# Designing a minibinder for a Streptomyces PadR family transcriptional regulator

Target, a PadR family transcriptional regulator from an unclassified Streptomyces: MANEIFAKVVVSILAGGDPAAYLRAQQAAHKARMRELTAVKTGPGADLATVLSADYALNHLDADLRWMTTTGARLTTLTSEVETT

Starting binder: SADLVLDFLDNSDAFDELFDFLPDSGSFFLLIAFLKVLLDAAEDDDDDVEDEFEDAFKKAVKSSGLSSDDRDKAYYKYRKAFDDFKEFKKAN

Here is the predicted structure of the unmutated complex.
Amino acid sequence: MANEIFAKVVVSILAGGDPAAYLRAQQAAHKARMRELTAVKTGPGADLATVLSADYALNHLDADLRWMTTTGARLTTLTSEVETT
Amino acid sequence: SADLVLDFLDNSDAFDELFDFLPDSGSFFLLIAFLKVLLDAAEDDDDDVEDEFEDAFKKAVKSSGLSSDDRDKAYYKYRKAFDDFKEFKKAN
Repeated sequence: MANEIFAKVVVSILAGGDPAAYLRAQQAAHKARMRELTAVKTGPGADLATVLSADYALNHLDADLRWMTTTGARLTTLTSEVETT
Repeated sequence: SADLVLDFLDNSDAFDELFDFLPDSGSFFLLIAFLKVLLDAAEDDDDDVEDEFEDAFKKAVKSSGLSSDDRDKAYYKYRKAFDDFKEFKKAN
């Protein structure tokens, strides 16, 4: 997952796109998915298998969000490194 | 076009394997070189793309710090991903 997002950020830089906008869209989509999983996890009738599966997905999405926040904060440096490579 | 490259990245097992294979310090240079070659190949259908691929890989591997054995493995995976892109482009 992070591999593909990173590659698409790089493509956005190389093609003159807007990598910050791409990251914001991915962050919003991840947050929306996390809200859905939280609702399922805390919903009536959620059995343990459902809770554990949702928690696994939530932990993965949270890690991706943290990585995207770090990447977004360093886009100027990343753009420079990509352009000089 | 950038859209063709973005679609390829969504659909390529060979790209996923290339990225997962590369040592941490070397993967940045090889990934950037690969993506530049894909973007150029998306714009151009001529024979220059093979020379560009070979030149880009050679430059990136010098910066990567990879061992000789890892360079050979990286080339195989890089080549496979590039060949897959060419087939993907023909189909799309």

All structures and changes in binding described here came from computation rather than measurement.

## K36R

The first candidate, K36R in binder helix 3, left predicted binding unchanged. Like lysine, arginine lay against target L14 and hydrogen-bonded to the T85 backbone. It also reached the V82 backbone, without evident benefit. The starting design remained the current lead.

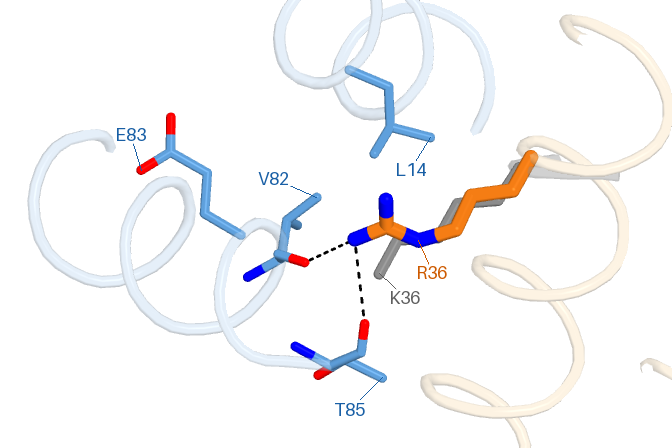
K36R beside target L14, V82, E83 and T85, with the old side chain gray, the new one orange and target residues blue. Throughout, dashed lines are the polar contacts of just the one model drawn; the description keeps to bonds found in a majority of the models.

## F29A

With F29A, also in helix 3, predicted binding was unchanged. Phenylalanine had rested on target T85, which alanine only grazed, so the ring appeared dispensable. The replacement was not kept.

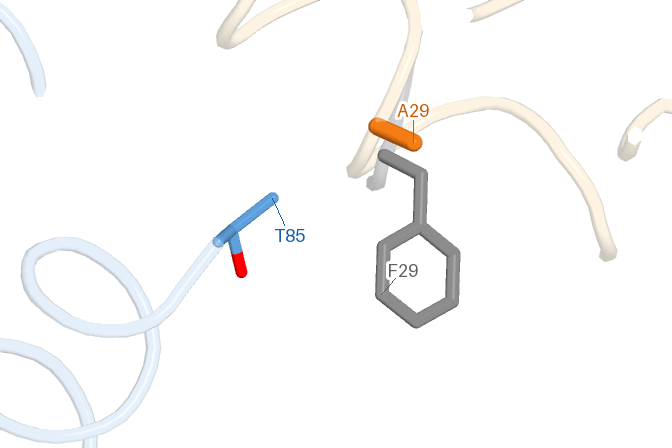
F29A near target T85.

## L9E

L9E in helix 1 sharply reduced predicted binding. Leucine had sat against target A7, whereas this candidate could not be placed reliably on the target and was discarded. Burying a carboxylate against alanine, near the acidic target E4, was probably costly.

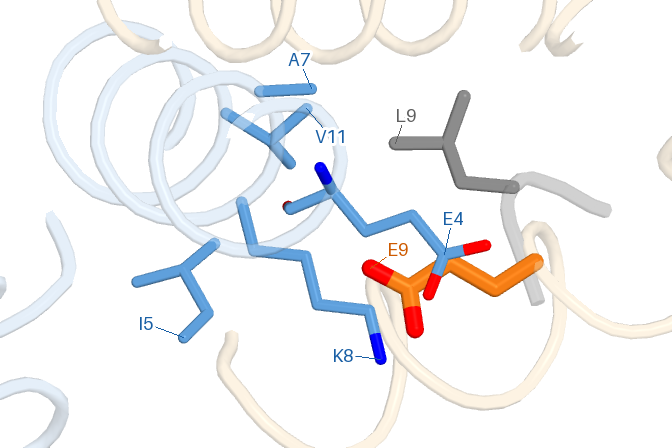
L9E overlaid on the earlier pose, with target E4, A7, K8 and V11.

## F28Y

Predicted binding was unchanged by F28Y in helix 3. Phenylalanine had touched target F6, L78, E81 and V82, while tyrosine retained only F6, suggesting that the other contacts contributed little. The current lead stayed.

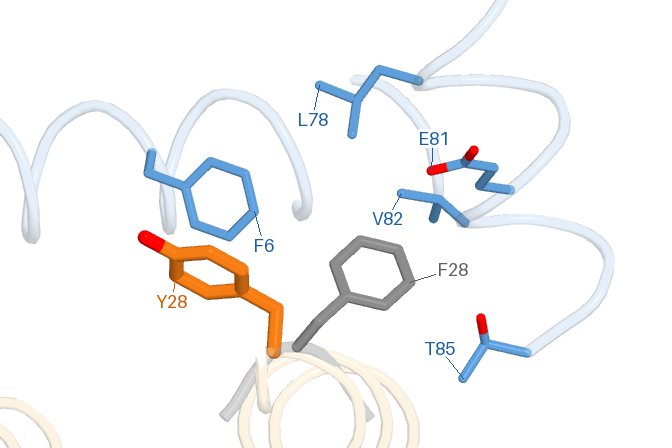
F28Y with target F6, L78, E81, V82 and T85.

## L9I

L9I in helix 1 improved predicted binding. Isoleucine kept leucine's contact with target A7 and added E4 and K8. Its branch near the backbone may have fitted better between A7 and the nonpolar stems of those charged residues. This candidate became the current lead.

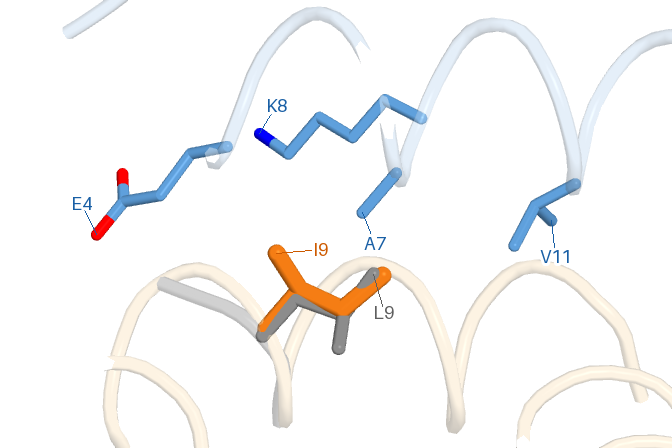
L9I among target E4, A7, K8 and V11.

## F19N, F29N, L31K and I32D

Combining F19N in helix 2 with F29N, L31K and I32D in helix 3 greatly reduced predicted binding. Previously, binder F19 had met target N3, F29 had met T85, L31 had met F6, and I32 had met V10, V82 and T85. No dependable binding arrangement emerged afterwards. Putting polar and charged groups on this largely hydrophobic face was the likely cause, though no single replacement could be blamed. All were dropped.

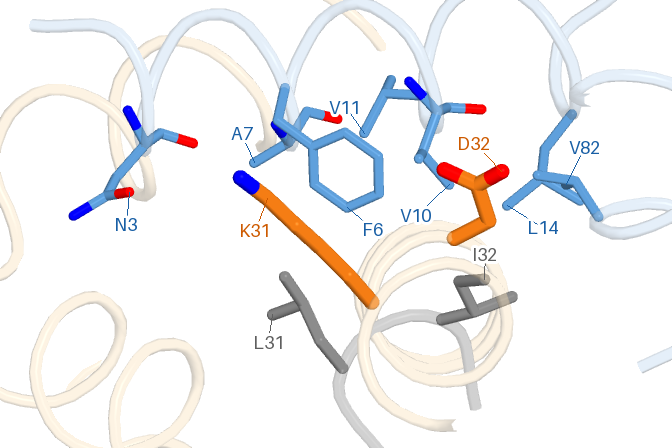
I32D and L31K overlaid on the earlier pose, near target F6, V10, L14 and V82.

## L6F, F29K, K36R and E54D

Predicted binding improved with L6F in helix 1, F29K and K36R in helix 3, and E54D in helix 4. Binder F6 preserved leucine's contacts with target K8 and V11 and extended to Y22. K29 still leaned on target T85, R36 kept the same partners as lysine, and position 54 stayed off the interface. Binder V5 also gained target V11, and binder L39 gained V11 and A15.

The larger ring at position 6 offered a plausible explanation, especially as K36R alone had been neutral, but it was not isolated. All four replacements entered the current lead.

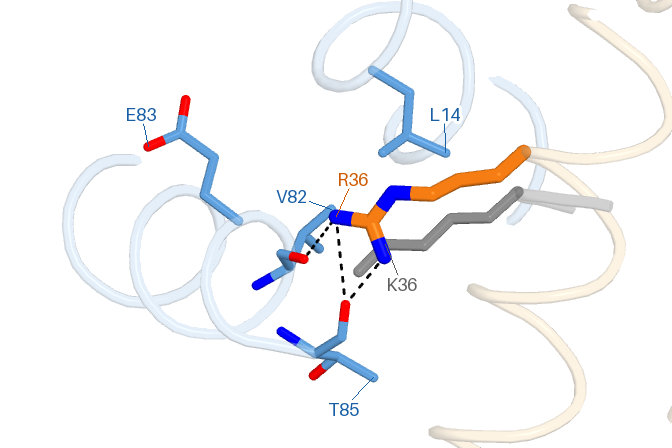
K36R with target L14, V82, E83 and T85.

## D13P

D13P in helix 2 left predicted binding unchanged. Neither residue made lasting contact with the target. Proline often disrupts helices but appeared tolerated here, and was not carried forward.

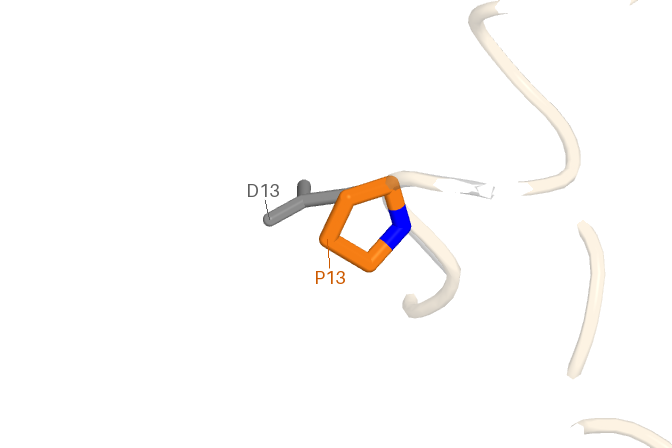
D13P, with no target residue near enough to draw.

## A2N, D16Y, F19Y and I32Y

This candidate joined A2N in helix 1, D16Y and F19Y in helix 2, and I32Y in helix 3, and its predicted binding was unchanged. Position 2 remained peripheral, brushing target A15 but no longer V11. Y16 removed a negative charge near target E4 but only skimmed it and N3. Y19 added target F6 to N3, and Y32 added V10 to V82 and T85. The extra contacts brought no net gain, and the current lead stood.

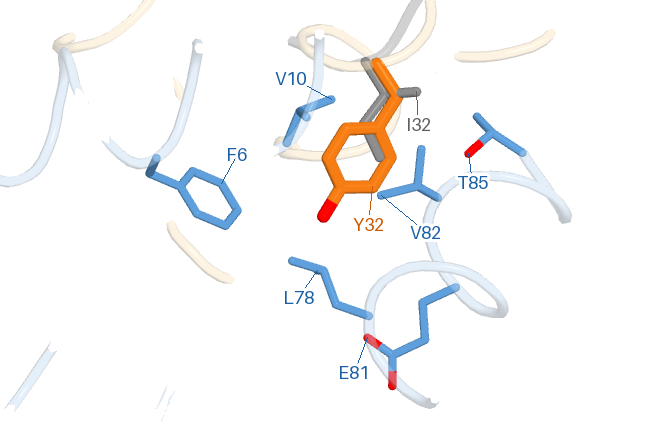
I32Y with target F6, V10, L78, E81, V82 and T85.

## F19Y and L35M

F19Y in helix 2, paired with L35M in helix 3, reduced predicted binding. Y19 again added target F6 to N3. Methionine held target V10 and V11 but lost leucine's contact with A7. Since F19Y had appeared in a neutral combination, a poorer fit of the unbranched methionine seemed the likelier cause, though it was not tried alone. Neither was kept.

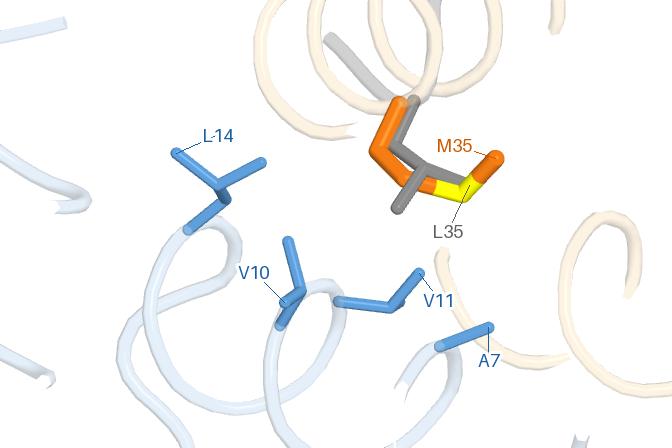
L35M against target A7, V10, V11 and L14.

## F6S, I9M, F19Y and L39I

Predicted binding was reduced by F6S and I9M in helix 1, together with F19Y in helix 2 and L39I in helix 3. Serine contacted and hydrogen-bonded to target K8 but gave up V11 and Y22. M9 exchanged target E4 for V11, Y19 added E4 and A7, and I39 lost A15.

Elsewhere, binder V5 and F15 lost target V11 and A7 respectively, while binder L22 and I32 gained N3 and V10. The lost hydrophobic packing may have outweighed these gains and the hydrogen bond. The candidate was set aside.

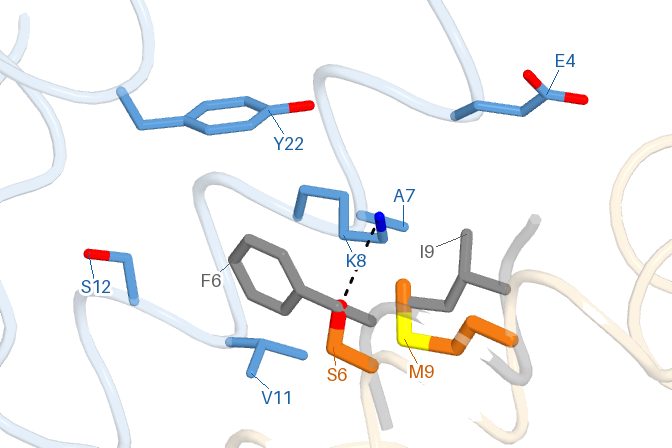
I9M and F6S with target E4, A7, K8, V11 and Y22.

## S27G and I32V

S27G and I32V, both in helix 3, improved predicted binding. Position 27 had no persistent target contact before or after, and the shorter valine kept target T85 but lost V82. Binder F19 gained target A7, while binder L22, in a loop, took over from L31 in contacting target F6. The binder may have settled differently, but the contacts did not clearly explain the improvement. Both replacements joined the current lead.

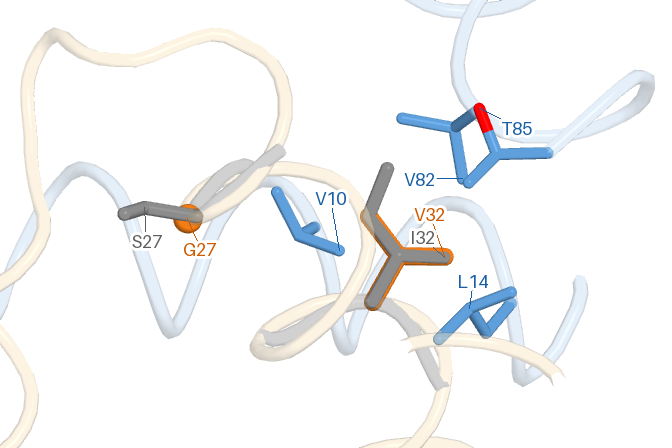
I32V and S27G, shown with target V10, L14, V82 and T85.

## A2V and D40T

A2V in helix 1 and D40T in helix 3 left predicted binding unchanged. Valine, like alanine, only brushed target V11 and A15, and position 40 stayed out of steady contact. Binder L31 regained target F6 to no apparent advantage, and the current lead was retained.

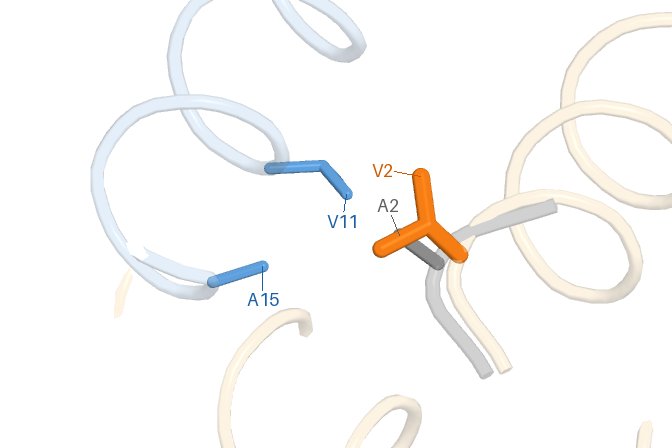
A2V near target V11 and A15.

## A2V and A33V

When A2V was instead paired with A33V in helix 3, predicted binding was again unchanged. Position 2 still skimmed target V11 and A15, and neither residue at 33 engaged the target, although binder V32 recovered target V82. Added bulk at these peripheral sites seemed to offer little and was not adopted.

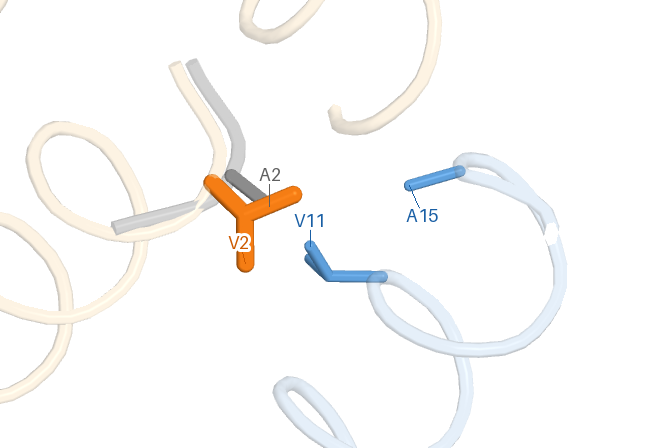
A2V beside target V11 and A15.

## F19E

F19E in helix 2 reduced predicted binding. Phenylalanine had covered target N3, E4 and A7, whereas glutamate scarcely reached N3. Binder L39 also lost target A15, and new contacts from binder F28, L31 and V32 did not compensate. Losing the ring and adding negative charge near target E4 probably both hurt. The replacement was dropped.

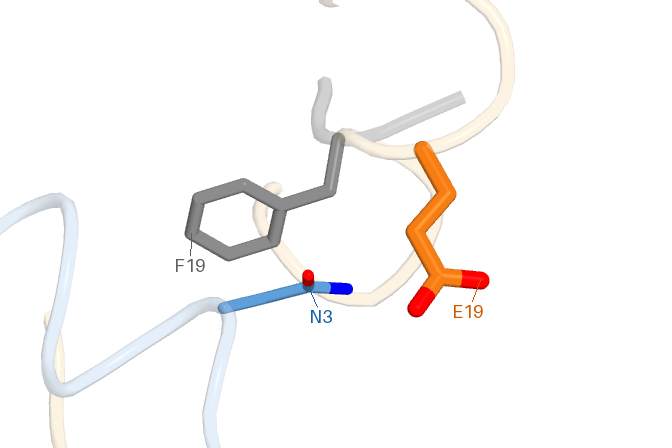
F19E near target N3, with the old binder overlaid on the new pose.

## Y75L

Y75L in helix 5 left predicted binding unchanged. Both side chains lacked stable target contacts, consistent with the neutral result, and the current lead stayed.

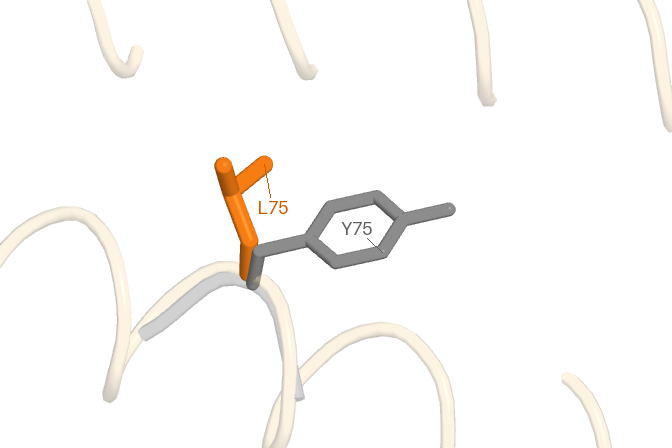
Y75L, with no target residue close enough to show.

## The final design

The best design carried L6F, L9I, S27G, F29K, I32V, K36R and E54D. Its predicted binding was greatly improved over the start, and its interface was modelled with confidence.

Final binder: SADLVFDFIDNSDAFDELFDFLPDSGGFKLLVAFLRVLLDAAEDDDDDVEDEFDDAFKKAVKSSGLSSDDRDKAYYKYRKAFDDFKEFKKAN

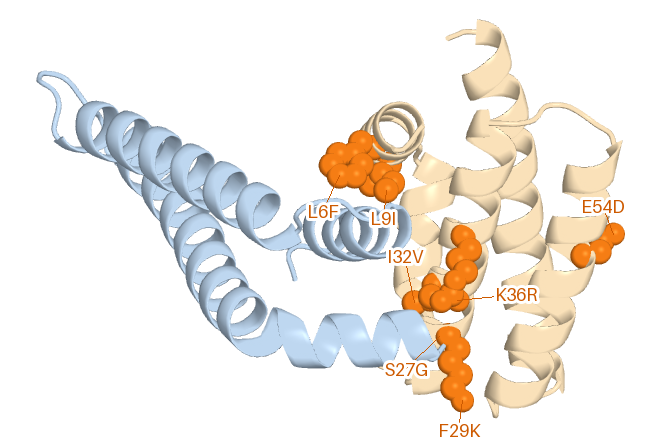
The final complex, with the target pale blue, the binder pale orange and side chains differing from the start as orange spheres.

## What the predictions favored

The predictions favored hydrophobic coverage of the target helix bearing F6, A7, V10, V11 and L14. The clearest preferences were isoleucine at binder position 9, against target E4, A7 and K8, and an aromatic ring at 19, over N3, E4 and A7. Evidence from combined replacements also supported phenylalanine at 6, reaching target Y22, and leucines at 35 and 39, along A7 to A15.

Binder D10 kept a salt bridge to target K8, though it was never varied. Either lysine or arginine at 36 could lie on target L14 and hydrogen-bond to the backbone at the target's C-terminal end. Position 28 accepted phenylalanine or tyrosine, 29 tolerated varied side chains, and valine sufficed at 32.

The predictions disfavored glutamate at 9 or 19, near target E4 and A7, and wholesale polar replacement of the hydrophobic face. Extra contacts or hydrogen bonds alone did not reliably improve predicted binding.